Biochemist: The target is the bacterial twitching motility protein PilT: MRLLLDTHAALWWMNADKRLSAPARKAIASLENERTLSIAAAWEMAVKSSLGRLKLPLPFGSFLAEHLPQSRIAVIAITIRDLARVEMLPFHHRDPFDRLMAAQALERSLTVVSADPIFEQYGVDRVW

The starting nanobody, numbered sequentially, is: EVQLVESGGGLVQAGGSLRLSCVASGITNGDYTMAWYRQPPGNERDWVATIDDFGTYYADSVKGRFTVSRDNAKNTLYLQMNSLEPEDTATYYCWDKDDAIWGQGTLVTVSS

Folding the sequences together gives this model.
Amino acid sequence: MRLLLDTHAALWWMNADKRLSAPARKAIASLENERTLSIAAAWEMAVKSSLGRLKLPLPFGSFLAEHLPQSRIAVIAITIRDLARVEMLPFHHRDPFDRLMAAQALERSLTVVSADPIFEQYGVDRVW
Amino acid sequence: EVQLVESGGGLVQAGGSLRLSCVASGITNGDYTMAWYRQPPGNERDWVATIDDFGTYYADSVKGRFTVSRDNAKNTLYLQMNSLEPEDTATYYCWDKDDAIWGQGTLVTVSS
């Protein structure tokens, strides 16, 4: 599977947090699967950390620099094609980070690892 | 730590109304995207309604009958359910998107 981790799933994986579900943990740990993180999820982490809503054990930049290589998570960039897809999505909420991740998953045929069932409303395959 | 507690479920006849509440406890300084989901007996959890800072959003099956709202001073999410039908029978769950947390659910039974 080609996985796209949402913000919570990525953080819970990198911190070995028990809130990551067993199916999600198995999927991320499998050597047969590709692991990706959207730059939008990284942006959400930075925003939440800056606002004091996310507590990290290291400064944000150092945290990602340490954990992304260790977890073999590739960061995927935003393209104009992704943004064109965002424009066409229905509204089930207005979270810009999740809507962009949904668009990237649709454009690239990625399976989202997320506790949030709303990704299924956007037509995205979800593991949880 | 954030916790969500739903209440207001019960037995109601078709055509009736109920108001569900979801009280959030704990500290969050974030934008509150919150939602209602429901799980009919023997089925998967279905999206019902979402409220965020921009507005409210509804599944087609409940539009015009259900209204989601919140009182930020009380950290409480509401679901006003009118014109209830037997197919609305489900356990209703509150979802806090920012904290990625579910409530424990409240049962709504609509009899014909």

Structural biologist: All structures and binding effects here are predicted, with nothing measured.

Biochemist: The first step makes binder substitutions N29Q, D31Q, W95Y and K97S. N29 and D31 graze target R53, W95 rests on target A115 and D116, and K97 salt-bridges target D95, D98 and D116. Is association weakened or strengthened?

Structural biologist: Greatly weakened, the prediction says, with no reliable pose. Losing both tryptophan bulk and a positive charge beside those aspartates may be responsible.

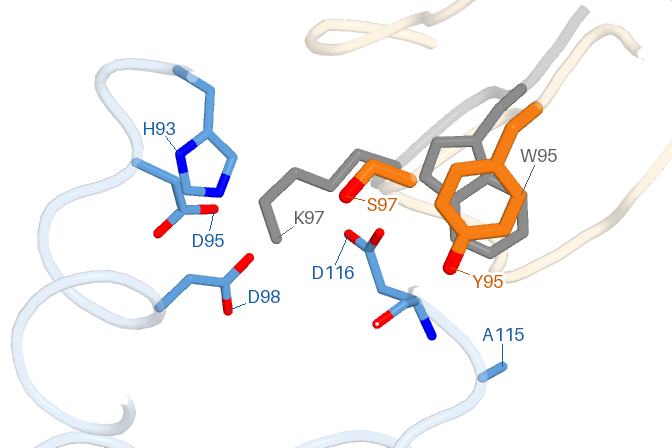
K97S and W95Y by target D95, D98, A115 and D116, with old side chains gray, new ones orange and target residues blue. Throughout, dashed lines are the polar contacts of just the one model drawn; some don't hold up in repeat predictions, and the text doesn't count them.

Biochemist: Would I regret ordering G30Q, F54Y and W95A? G30 skims target R53, F54 lies against target R94, and W95 covers target A115 and D116.

Structural biologist: Probably; predicted binding gets much worse, with no dependable placement. Alanine may leave a gap where the tryptophan sat.

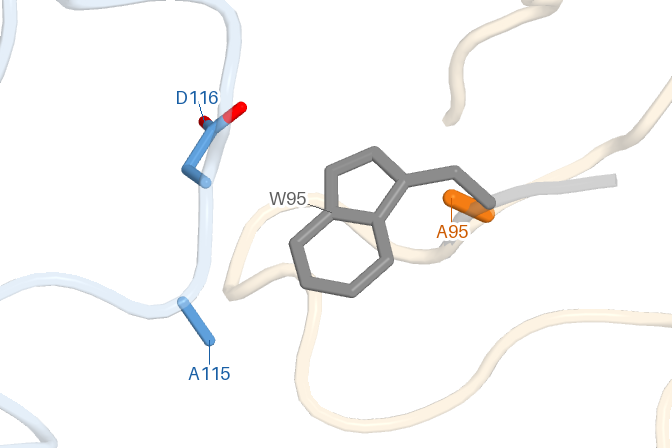
W95A by target A115 and D116.

Biochemist: F54S and K97I replace residues contacting target R94 and the aspartates; D99R replaces one without a steady partner. Would this bind less well than the parent sequence?

Structural biologist: Yes, far less well in the prediction, and its position is uncertain. Isoleucine cannot pair with carboxylates, which may contribute.

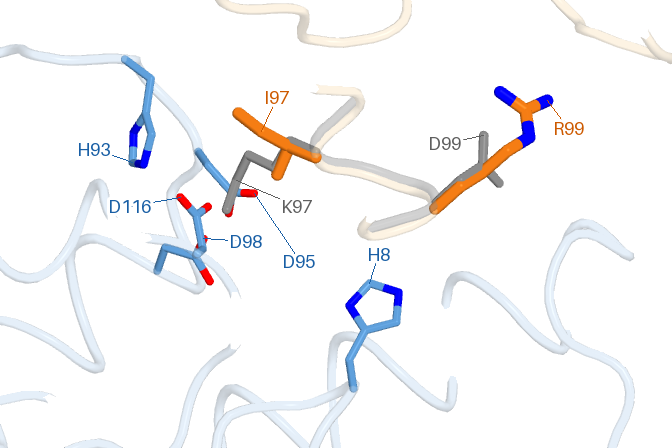
K97I and D99R, laid onto the earlier pose, by target H8, D95, D98 and D116.

Biochemist: Are G30L, D31E and Y57R an upgrade or a downgrade? G30 and D31 brush target R53, while Y57, in CDR2, lies along the target's F91–R94 loop.

Structural biologist: A large predicted downgrade, without a convincing pose. The new arginine might repel target R94.

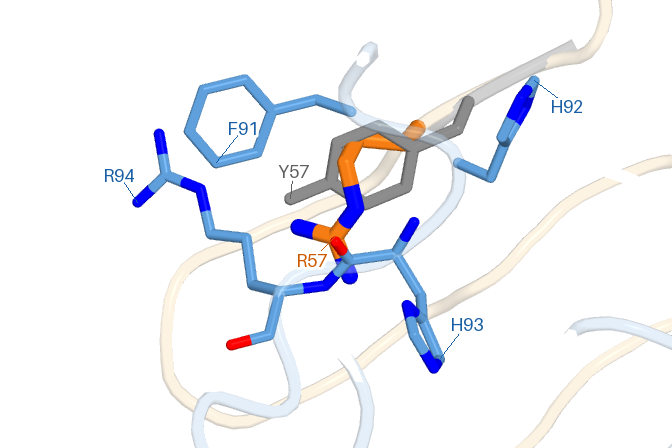
Y57R by target F91, H92, H93 and R94.

Biochemist: Are T33R, Y57E and D98E an improvement? T33 grazes target H93, Y57 lines that loop, and binder D98 salt-bridges target K48 and hydrogen-bonds target H8 through its backbone.

Structural biologist: Yes, a predicted improvement, and this becomes the parent sequence. R33 hydrogen-bonds target H93 and salt-bridges target D98 and D116. E57 keeps the loop packing and pairs with target R94, while E98 retains only the H8 bond. Better charge matching probably helps, though no substitution is isolated.

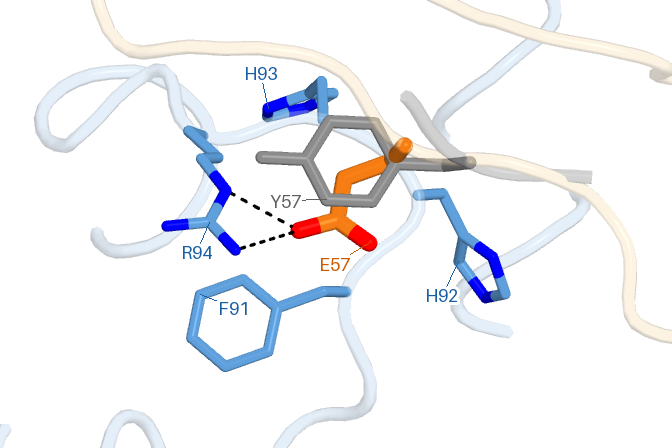
Y57E by target F91, H92, H93 and R94.

Biochemist: Do N29W, F54K, K97H and E98S weaken or strengthen association? N29 skims target R53, F54 covers target R94–P96, K97 bridges target D95 and D98, and E98 bonds to target H8.

Structural biologist: Neither, as modelled, so the parent sequence stays. K54's backbone bonds to target R94, H97 touches target D116, and S98 keeps the H8 backbone bond. Perhaps R33 now makes the lysine's charge less necessary.

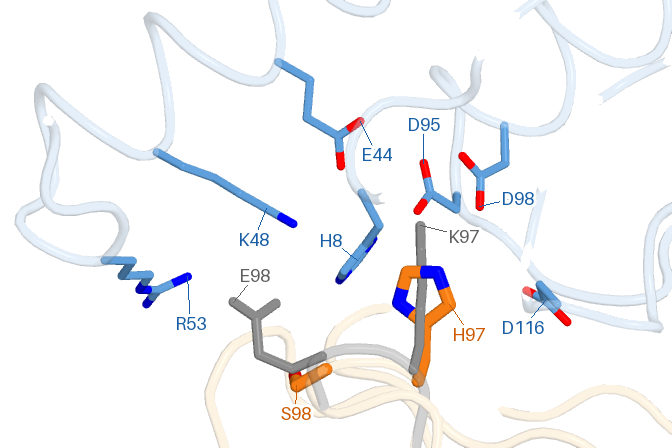
K97H and E98S by target H8, D95, D98 and D116.

Biochemist: Would I regret G30N, D52A and E57T? G30 brushes target R53, D52 hydrogen-bonds the backbone of target R94 and D95, and E57 pairs with R94.

Structural biologist: Probably; computed binding falls sharply. A52 loses its contacts, and T57 still touches the loop but has no salt bridge. The hold around target R94 seems to suffer.

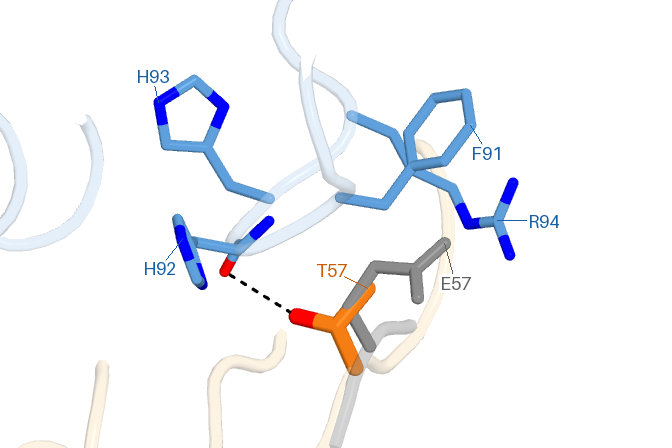
E57T by target F91, H92, H93 and R94.

Biochemist: D52E and E57M alter those same loop contacts, and A100G alters one with target W12. Would this bind less well?

Structural biologist: Yes, far less well by prediction, with no settled pose. Glutamate may be too long for the backbone bonds, and methionine lacks the charge.

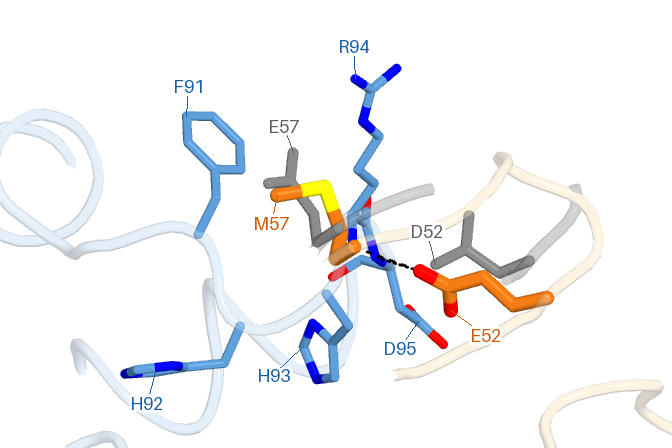
E57M and D52E by target F91, H92, R94 and D95.

Biochemist: Y32W, D53N and E98K: upgrade or downgrade? Y32 grazes target R53, binder D53 salt-bridges it, and E98 bonds to target H8.

Structural biologist: A predicted downgrade. W32 and N53 find no steady partner, and K98 loses the H8 bond. Lysine plausibly sits poorly near target K48 and R53.

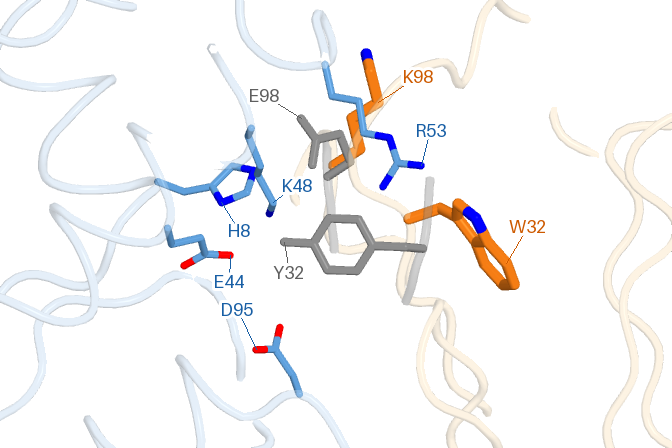
E98K and Y32W by target H8, K48 and R53.

Biochemist: Are R33T, E98L and A100F an improvement? R33 bridges target D98 and D116, E98 bonds to target H8, and A100 touches target W12.

Structural biologist: No, a large predicted setback, with no trustworthy pose. The arginine's bridges cannot form, and phenylalanine may crowd W12.

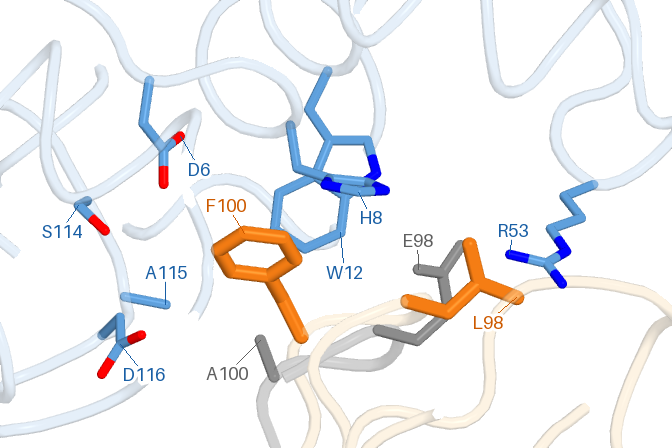
A100F and E98L by target H8, W12 and R53.

Biochemist: Do N29Y, Y32D, D52N and F54Q weaken or strengthen association? N29 and Y32 skim target R53; D52 and F54 contact target R94 and D95.

Structural biologist: They strengthen it in the prediction, giving a new parent sequence. Y29 packs against target R53, which now pairs with binder D31 and E98 instead of binder D53. N52 and Q54 both hydrogen-bond target R94, and D32 has no steady contact. Enclosing R53 with a ring and acids may explain the gain.

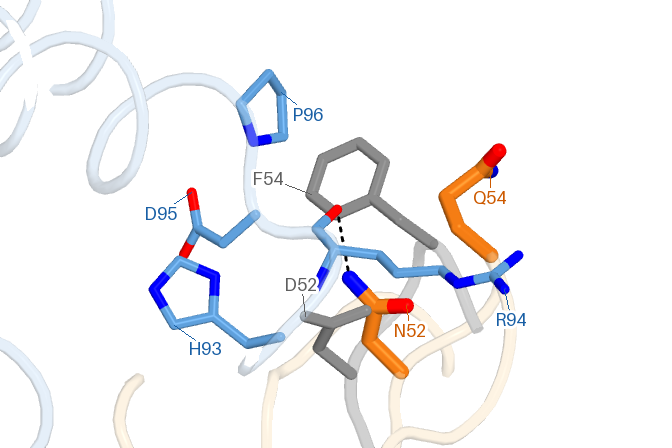
D52N and F54Q by target R94, D95 and P96.

Biochemist: Would I regret D31I, R33P and E57D? D31 pairs with target R53, R33 with the target aspartates, and E57 with target R94.

Structural biologist: Probably; predicted binding worsens. The shorter D57 keeps its bridge but leaves target H93. I31 and P33 lose their contacts, likely the greater cost.

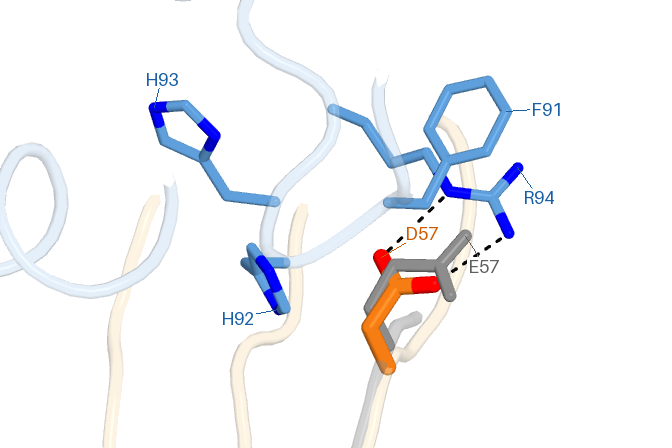
E57D by target F91, H92, H93 and R94.

Biochemist: R33S and E57F change those aspartate and R94 partners, while D99N changes a residue grazing target H8 and W12. Would this bind less well?

Structural biologist: Yes, much less well as computed, with no credible placement. Removing two complementary charges is the likeliest cause.

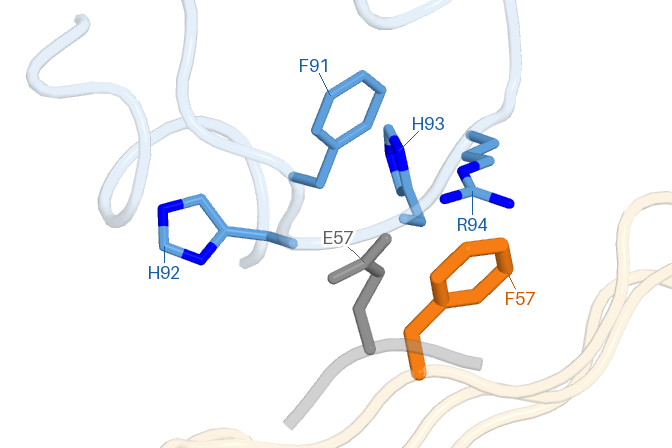
E57F by target F91, H92, H93 and R94.

Biochemist: Y29R, R33S and E98G: upgrade or downgrade? Y29 leans on target R53, R33 bridges the aspartates, and E98 pairs with target K48 and R53.

Structural biologist: A steep predicted downgrade. All three new residues make only glancing contact, and binder T50 and N52 lose their loop hydrogen bonds. The lost charge pairs may loosen the wider interface.

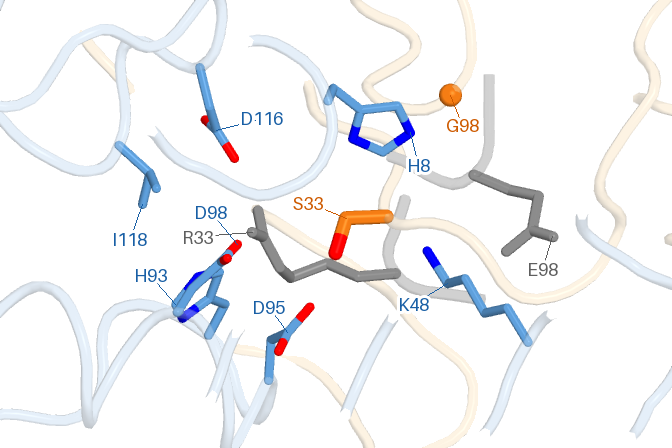
R33S and E98G by target H8, K48, D95, D98 and D116.

Biochemist: Are T50D, N52H and K97P an improvement? T50 and N52 hydrogen-bond the backbone of target H92 and R94, respectively; K97 bridges target E44, D95 and D98.

Structural biologist: No, they are predicted to be far worse, with no clear pose. Proline may distort CDR3 while the other two disturb the backbone bonds.

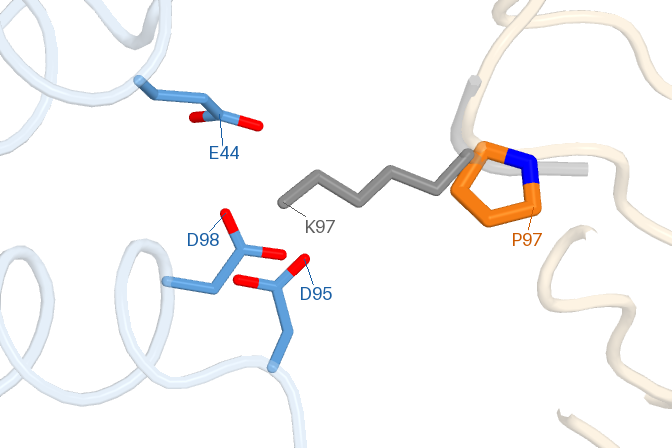
K97P by target E44, D95 and D98.

Biochemist: Do T28I, T56S and D99N weaken or strengthen association? T28 has no steady partner, T56 brushes target R94, and D99 grazes target H8 and W12.

Structural biologist: They strengthen predicted binding and carry forward into the parent sequence. I28 stays clear, S56 still brushes target R94, and N99 skims target H8. These contacts don't explain the gain.

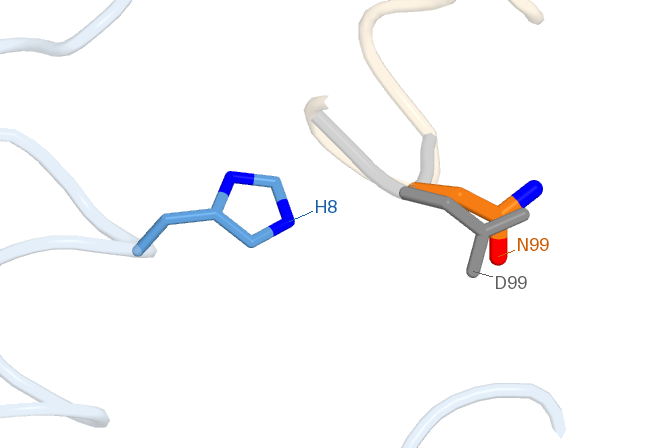
D99N by target H8.

Biochemist: Would I regret Q54Y, W95K and E98Q? Q54 bonds to target R94, W95 covers target A115 and D116, and E98 bridges target K48 and R53.

Structural biologist: Probably; predicted binding drops steeply, leaving no reliable pose. Every replacement of W95 accompanies such a loss, suggesting its broad ring matters, though it never changes alone.

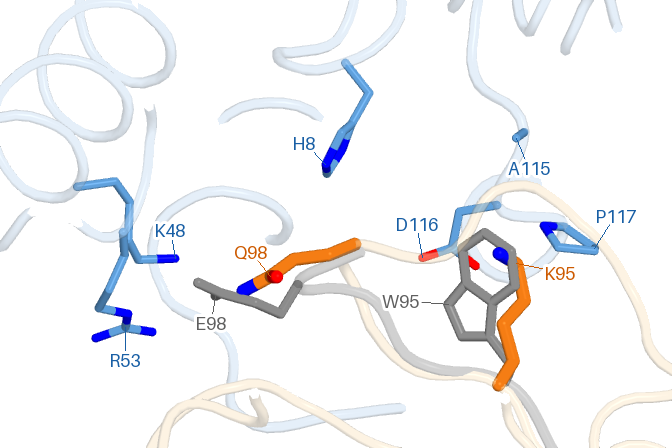
E98Q and W95K, laid onto the earlier pose, by target K48, R53, A115 and D116.

Biochemist: Would Y29P, T50V and N52T bind less well? Y29 rests on target R53, while T50 and N52 bond to the target loop's backbone.

Structural biologist: Yes, far less well in the prediction. P29 and V50 still pack, but valine lacks threonine's hydroxyl and T52 hardly reaches target R94. Binder positions 50, 52 and 54 all lose hydrogen bonds, which packing apparently cannot replace.

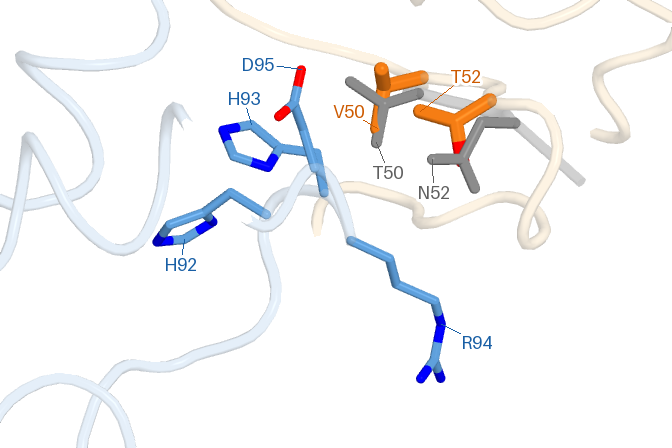
T50V and N52T by target H92, H93 and R94.

Biochemist: Which design is best overall?

Structural biologist: The parent sequence that gained T28I, T56S and D99N, predicted to bind far better than the start, with a confidently modelled interface: EVQLVESGGGLVQAGGSLRLSCVASGIIYGDDRMAWYRQPPGNERDWVATINDQGSEYADSVKGRFTVSRDNAKNTLYLQMNSLEPEDTATYYCWDKENAIWGQGTLVTVSS

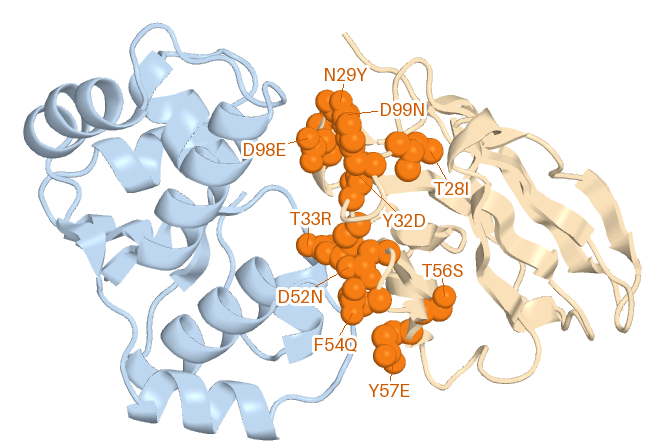
The final complex, with the target pale blue, the binder pale orange and side chains differing from the start as orange spheres.

Biochemist: What does this target want from a binder?

Structural biologist: The predictions favor matched charges and backbone hydrogen bonds, although substitutions come in groups, so individual roles are inferred. Target D95, D98 and D116 suit positive side chains, especially binder R33, supported by K97. The target's F91–R94 loop suits small hydrogen-bonding residues at binder 50 (threonine) and 52 (asparagine or aspartate), plus glutamate at 57. Target R53 suits binder Y29, D31 and E98, the last also reaching K48.

Binder W95 and framework Y37, W47 and W102 supply aromatic packing around target A115–I118, while small A100 fits against target W12. Binder position 54 is more tolerant. The predictions argue against replacing W95, removing R33's charge, stripping the hydrogen-bonding groups at 50 and 52, or putting positive charge at 57 or 98.